User: The target is the flagellar protein FlgN from Planctomycetota.

Target sequence: MTIGKKTIVNTRLAYDVAAVVKLLTRQRDLYKRLSEFSAQQAACVESGETEELLKVLSQRQYLVDALTKLNTELQPYRARWDEISGAMNGAVKLQVNGLVDEVERLLSEMLKRDDETQKKLELAKAEVGKKIHQTKKVGQVANAYRGAAMNAYAAGGGVSRYTDNRG

Starting binder: MSKKEKKKALEIVLASLISGITNLEFYLAMLKALVALRGGSGEPSPEDEELYKEIRKQIKKLKKEAKKVKKKLKKIK

Here is the predicted structure of the unmutated complex.
């Protein structure tokens, strides 16, 4: 067998496609885990289980750090997205679109639920703040980041922007 | 108020601060992912960089407050 430039390029793209699928699968799995802890966080707020709430938050912080590292691993492939997605066959494209769709759904659910949960936590903080006499106003910070997140979500359409297949 | 009540009140304050930090860190990660999806270089605009800077500033502020609350909780046994 003679190895040419075209064969070497196709082999590298096949590795890149497989790597991207693996990373997107890990991303979906992290979002599933984050969504589960988001629901547990909301339940802890409702039940007043403050020690369990702090444990859930610790797990969420760990998973957000893992997501940040994963996004860094994805960056080189996202920069070459047109090339890599063009090398995907139909079955792989369907798999990737399914992963992206699931991440978008989980993200939308989490953003909505986390906003509601944060509002409840800020009310609880304000109530106990009266009892301790002094408390910092966290409400201004929550409003600021909710606005930024809502703008980014509405403007970008999340992950679907880089996998646009509408034609 | 009792020591038990004060401990629970401080735990609620800490949970609110950590929840805010966690949400901001998640939003920052999401925003950086959207910039990378612009194609080409994936470089942030000056507006994007200013937004990231503001989010990191708020995270730092909340972490400083959470550290103070953690110290208060440590004194209550």
């Amino acid at each position: 067998m003679t190895i040419g430039k075209k064969t070497i390029v196709n082999t590298r793209l096949a590795y890149d496609v497989a790597a991207v699928v693996k990373l997107l699968t890990r991303q979906r799995d992290l979002y599933k885990r984050l969504s589960e802890f988001s629901a547990q966080q909301a339940a802890c707020v409702e039940s007043g289980e403050t020690e369990e709430l702090l444990k859930v938050l610790s797990q969420r912080q760990y998973l957000v750090d893992a997501l940040t590292k994963l996004n860094t691993e994805l960056q080189p492939y996202r920069a070459r997205w047109d090339e890599i997605s063009g090398a995907m066959n139909g079955a792989v494209k369907l798999q990737v679109n399914g992963l992206v769709d699931e991440v978008e759904r989980l993200l939308s659910e989490m953003l909505k639920r986390d906003d509601e949960t944060q509002k409840k936590l800020e009310l609880a903080k304000a109530e106990v703040g009266k009892k301790i006499h002094q408390t910092k106003k966290v409400g201004q910070v929550a409003n600021a980041y909710r606005g930024a997140a809502m703008n980014a979500y509405a403007a970008g359409g999340g992950v679907s922007r880089y996998t646009d297949n509408r034609g | 108020m009792s020591k038990k009540e004060k401990k629970k009140a401080l735990e609620i304050v800490l949970a609110s601060l950590i929840s805010g930090i966690t949400n901001l860190e998640f939003y920052l990660a999401m925003l950086k992912a959207l910039v990378a999806l612009r194609g080409g270089s994936g470089e942030p605009s000056p507006e994007d960089e200013e937004l990231y800077k503001e989010i990191r500033k708020q995270i730092k502020k909340l972490k400083k407050e959470a550290k103070k609350v953690k110290k208060k909780l440590k004194k209550i046994k």

All structures and binding outcomes here come from computed models of the interface, not from measurements. What do N23F and L37G do in the binder's first helix?

Model: This mutant is expected to reduce affinity sharply. Binder N23 only grazes the target's R60, D114 and Q118, and F23 finds no stable partner. G37 loses leucine's packing on target Y162, and the binder shifts. A ring in polar surroundings or a helix-weakening glycine could be responsible, so the starting design remains the parent sequence.

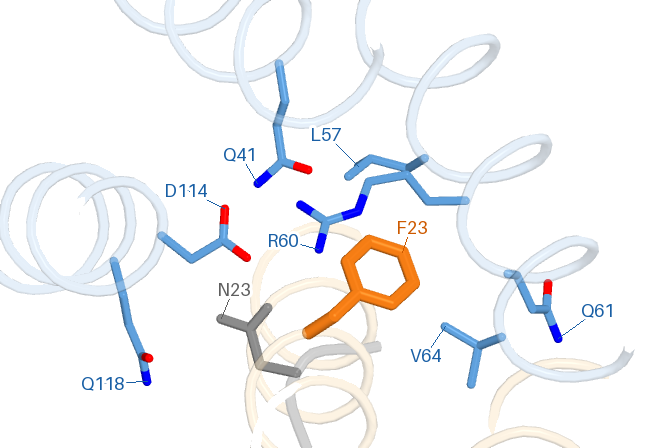
N23F near target R60, D114 and Q118, with the old side chain gray, the new one orange and target residues blue. Each close-up shows one of several predicted models, with close polar atoms joined by dashes; the description keeps to bonds found in a majority of the models.

User: What about I18K in the first helix, with Q58E in the second?

Model: Predicted affinity is about the same. K18 keeps isoleucine's packing on target L57 and trades contact with Q61 for a hydrogen bond to S58, while E58 loses glutamine's contact with target V141. Gains and losses may cancel, and neither substitution is kept.

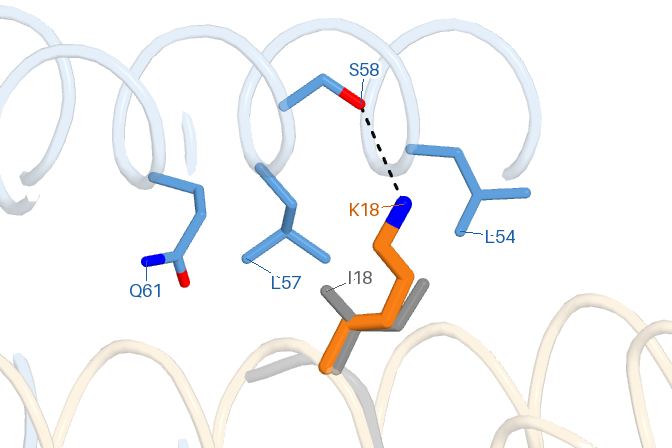
I18K with target L54, L57, S58 and Q61.

User: And G20E with L37T, both in the first helix?

Model: These are expected to enhance affinity. Binder G20 hardly reaches target Q118, whereas E20 hydrogen-bonds to the backbone of V141, despite lying near the like-charged E122. T37 rests against target R78 instead of Y162, and binder A33 and A36 pick up target N71 and Q75. Replacing glycine may also steady the helix, though neither substitution can be credited alone. This becomes the parent sequence.

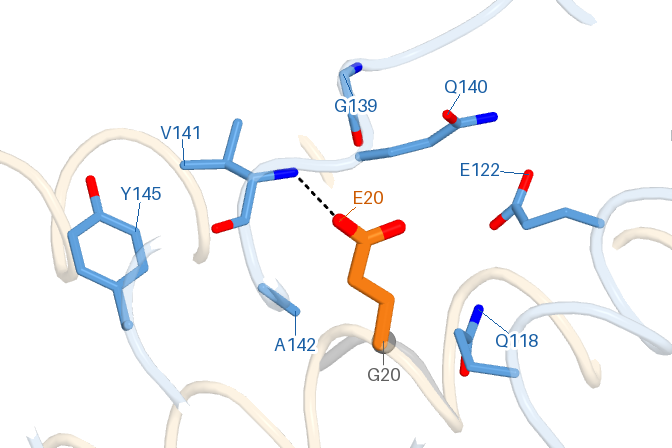
G20E with target residues including Q118, E122 and V141.

User: How do S19L and E20L fare in that helix?

Model: They are expected to reduce affinity greatly. Binder S19 hydrogen-bonds to target Q41 and Q118, while L19 can only lie against D114, T117 and Q118. L20 exchanges the bond to target V141 for packing on V138 and A142. Covering polar groups without bonding to them is probably costly, and the pair is dropped.

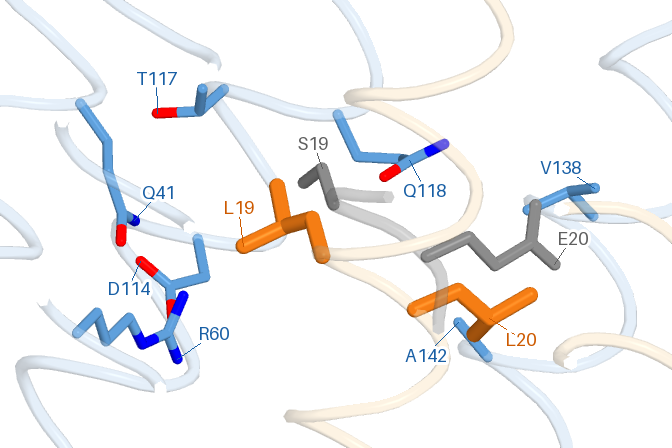
S19L and E20L with target residues including Q41, D114, Q118 and V138.

User: What happens with E25M and F26M, further along?

Model: Affinity is expected to hold roughly steady. M25 removes a negative charge near target D65 and packs on V64. Binder F26 sits among target Y31, V64, L67, L107, M110 and L111, of which M26 retains only V64 and M110. Less repulsion may offset less packing, and the parent sequence stands.

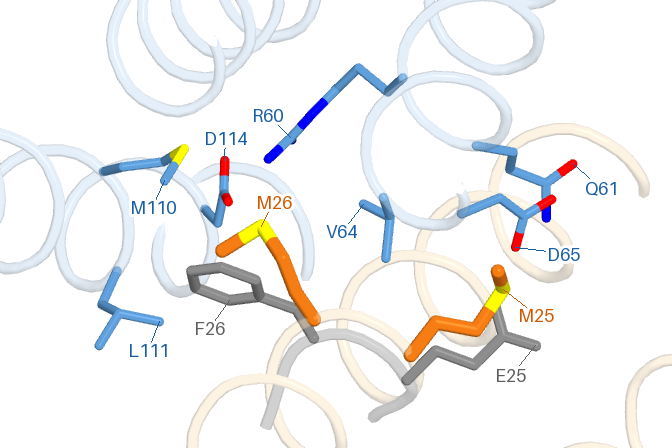
F26M and E25M with target residues including V64, D65 and M110.

User: And E25Q with F26I?

Model: This pair is expected to enhance affinity. Q25 also removes the charge near target D65 and packs on V64, but adds a hydrogen bond to Q61. I26, like methionine, contacts V64 and M110. The binder moves, and its T22 also bonds to target Q61. These polar links may explain the advantage over the methionines, although isoleucine's shape could contribute. Both substitutions join the parent sequence.

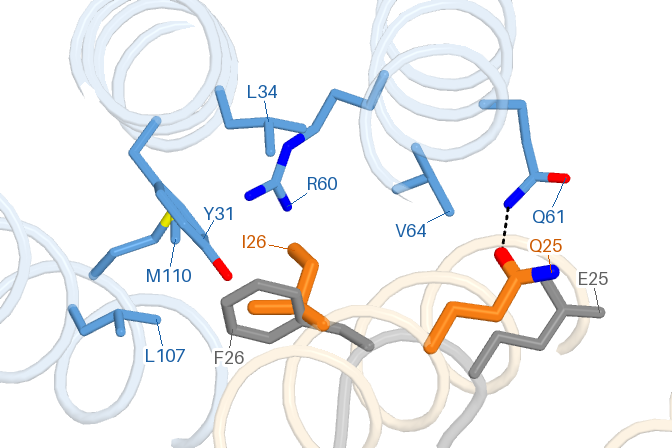
F26I and E25Q with target residues including Q61, V64 and M110.

User: What do A9E and L10A do, early in the first helix?

Model: Little change in affinity is predicted. E9 keeps alanine's contact with target V128 and reaches I132, presumably through its nonpolar stem. Binder L10 only brushes I132, so A10 has little to lose. Neither is carried forward.

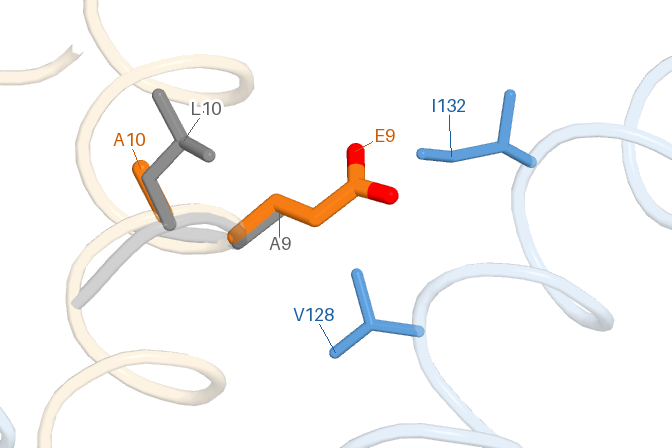
A9E and L10A with target V128 and I132.

User: What about S16A in the first helix and R56E in the second?

Model: The mutant is expected to bind about as well as the parent sequence, which stays. A16 loses serine's side-chain hydrogen bonds to target Q118 and E122, but keeps the backbone bond to Q118 and packing on K125, and adds L121. Binder position 56 has no lasting target contact with either charge.

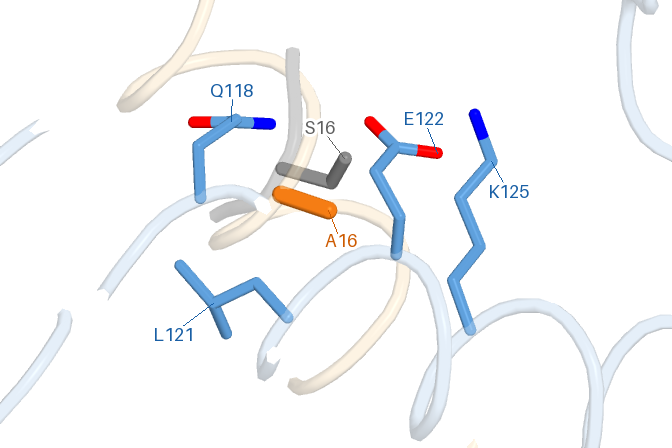
S16A with target Q118, L121, E122 and K125.

User: And S16A with K77S, at the binder's C-terminus?

Model: Again, predicted affinity hardly moves. A16 makes the same exchange, and neither K77 nor S77 holds onto the target. Both alanine mutants suggest that the hydroxyl of S16 is dispensable, but neither is adopted.

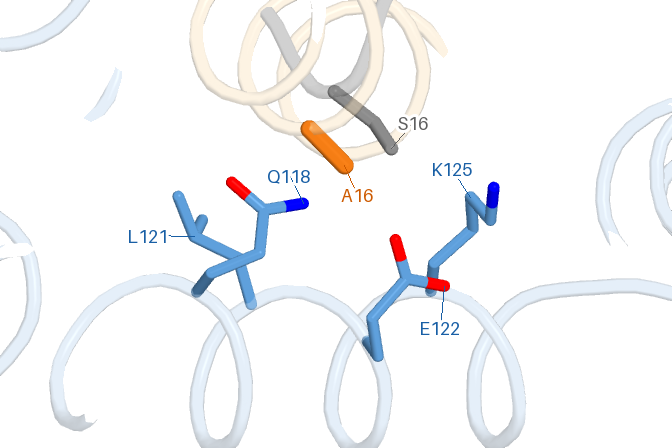
S16A beside target Q118, L121, E122 and K125.

User: What comes of D48S and E65S in the second helix?

Model: They are expected to leave affinity much as it is. Neither original binder residue engages the target, and of the serines only S48 skims target A152. The parent sequence is retained.

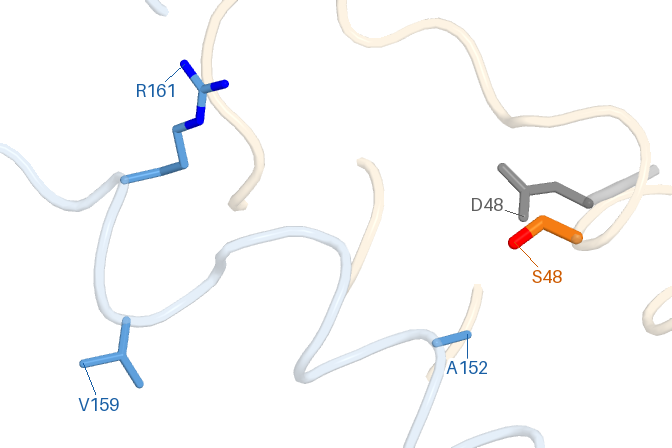
D48S with target A152, V159 and R161.

User: How about R38D in the connecting loop, with L51N in the second helix?

Model: No real change in affinity is expected. The binder shifts, but neither position contacts the target consistently before or after, which may be why the charge reversal is tolerated. Both are set aside.

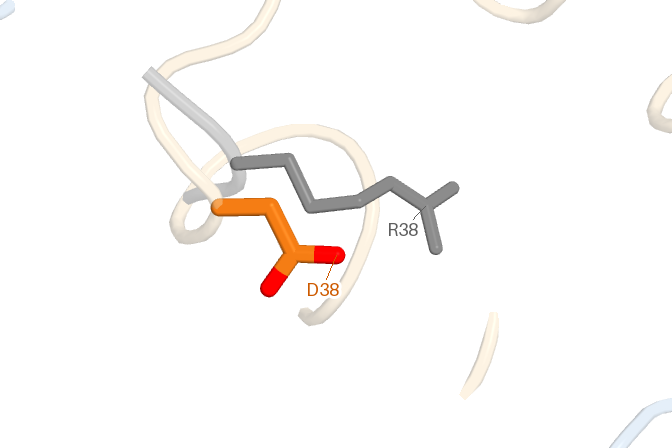
R38D, with the old binder laid onto the new pose and no target residue close enough to draw.

User: And R38W with E65D?

Model: Predicted affinity stays similar, so the parent sequence does not change. Like the residues they replace, W38 and D65 in the binder find no steady partner. As the pose adjusts, binder Q58 meets target V138 and binder M1 leaves target K131.

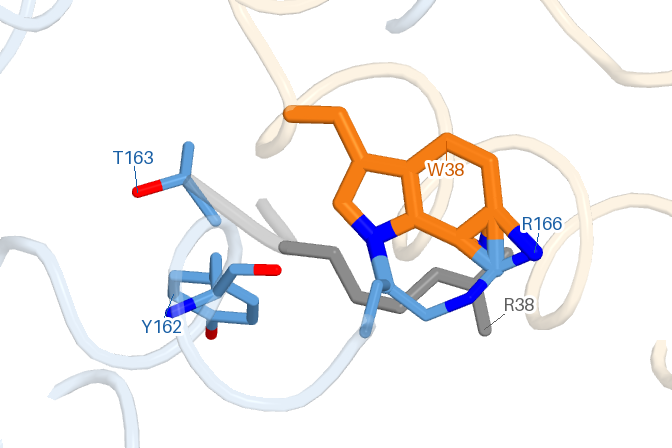
R38W near target Y162, T163 and R166, with the old binder laid onto the new pose.

User: What do S19Y and I26F do in the first helix?

Model: This mutant is expected to reduce affinity substantially and is discarded. Y19 packs widely and hydrogen-bonds to target D114, but loses serine's bonds to Q41 and Q118. F26 contacts target Y31, L67 and L107 instead of V64 and M110. The binder shifts, breaking its K7 salt bridge to target E51 and its E11 bond to target T50. Since earlier parent sequences carry F26, bulk at position 19 is the likelier cause, though it is not isolated.

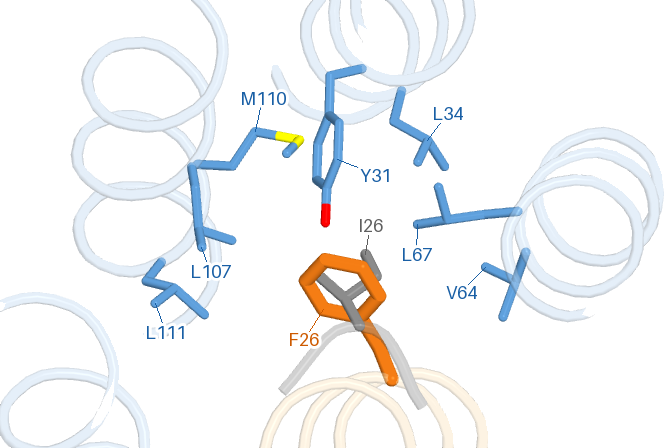
I26F with target residues including Y31, V64, L67, L107 and M110.

User: What about M1R at the N-terminus, with S16D?

Model: Affinity is expected to be essentially unchanged. R1 loses methionine's packing on target K131. D16 still hydrogen-bonds to target Q118 and gains salt bridges to K125 and K137, but now sits near the negative E122 that serine bonds to. These effects may balance, and neither substitution is kept.

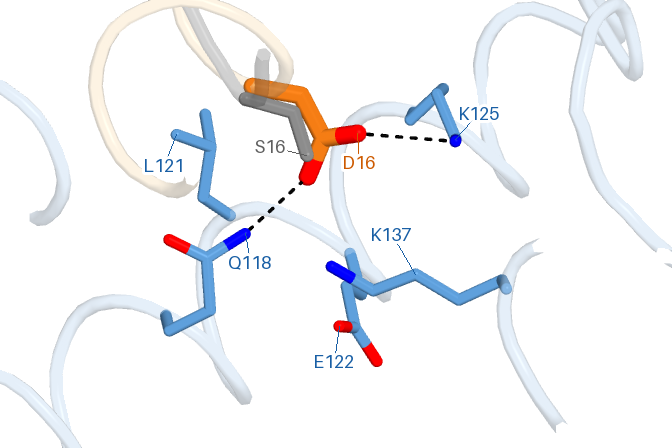
S16D with target Q118, L121, E122, K125 and K137.

User: And E11M in the first helix, with G42A in the loop?

Model: The predicted effect on affinity is neutral. M11 packs on target T50, E51 and L54, removing glutamate's repulsion with E51 but also its hydrogen bond to T50. A42 gains a contact with target A79 that glycine lacks, while binder K7 and K8 lose their links to target E51, G48 and T50. The parent sequence stays.

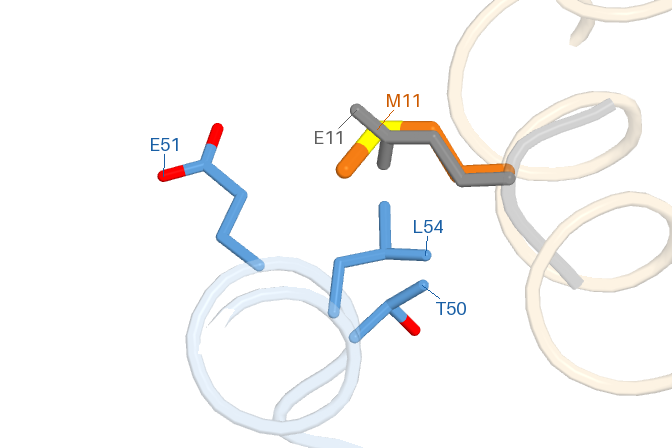
E11M with target T50, E51 and L54.

User: Which design is best overall?

Model: The one carrying G20E, E25Q, F26I and L37T, which is expected to enhance affinity over the start and has a confidently predicted interface.

Final binder: MSKKEKKKALEIVLASLISEITNLQIYLAMLKALVATRGGSGEPSPEDEELYKEIRKQIKKLKKEAKKVKKKLKKIK

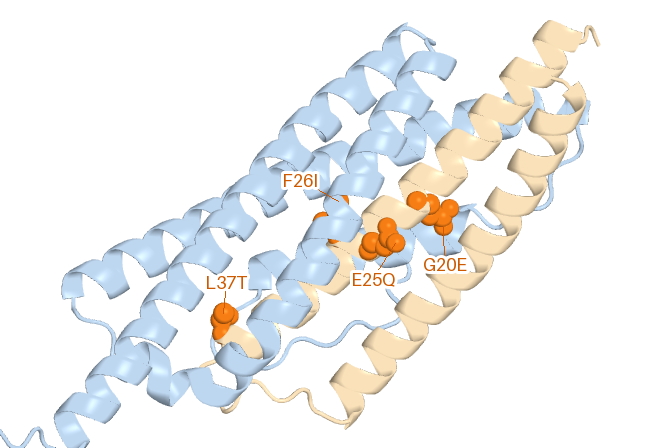
The final complex, with the target pale blue, the binder pale orange and side chains that differ from the start as orange spheres.

User: What does this target want from a binder?

Model: The predictions favor an interface carried by the binder's first helix. Nonpolar I12, L14, A15 and I18 cover target V128, L54, L53 and L57, while I26 and M30 meet target V64, M110 and L107. At the near end, binder K7 pairs with target E51.

In the middle, the models favor a small hydrogen-bonding residue at binder position 19, facing target Q41 and Q118, and neutral polar residues at 22 and 25, facing Q61. E20 and T37 are favored as a pair. Position 16 accepts serine, alanine or aspartate, and the loop and second-helix substitutions make little predicted difference.

The things to avoid, each seen only alongside another substitution, are bulk at position 19, leucine at 20, phenylalanine at 23 and glycine at 37. Negative charge at 25, beside target D65, also appears best left out.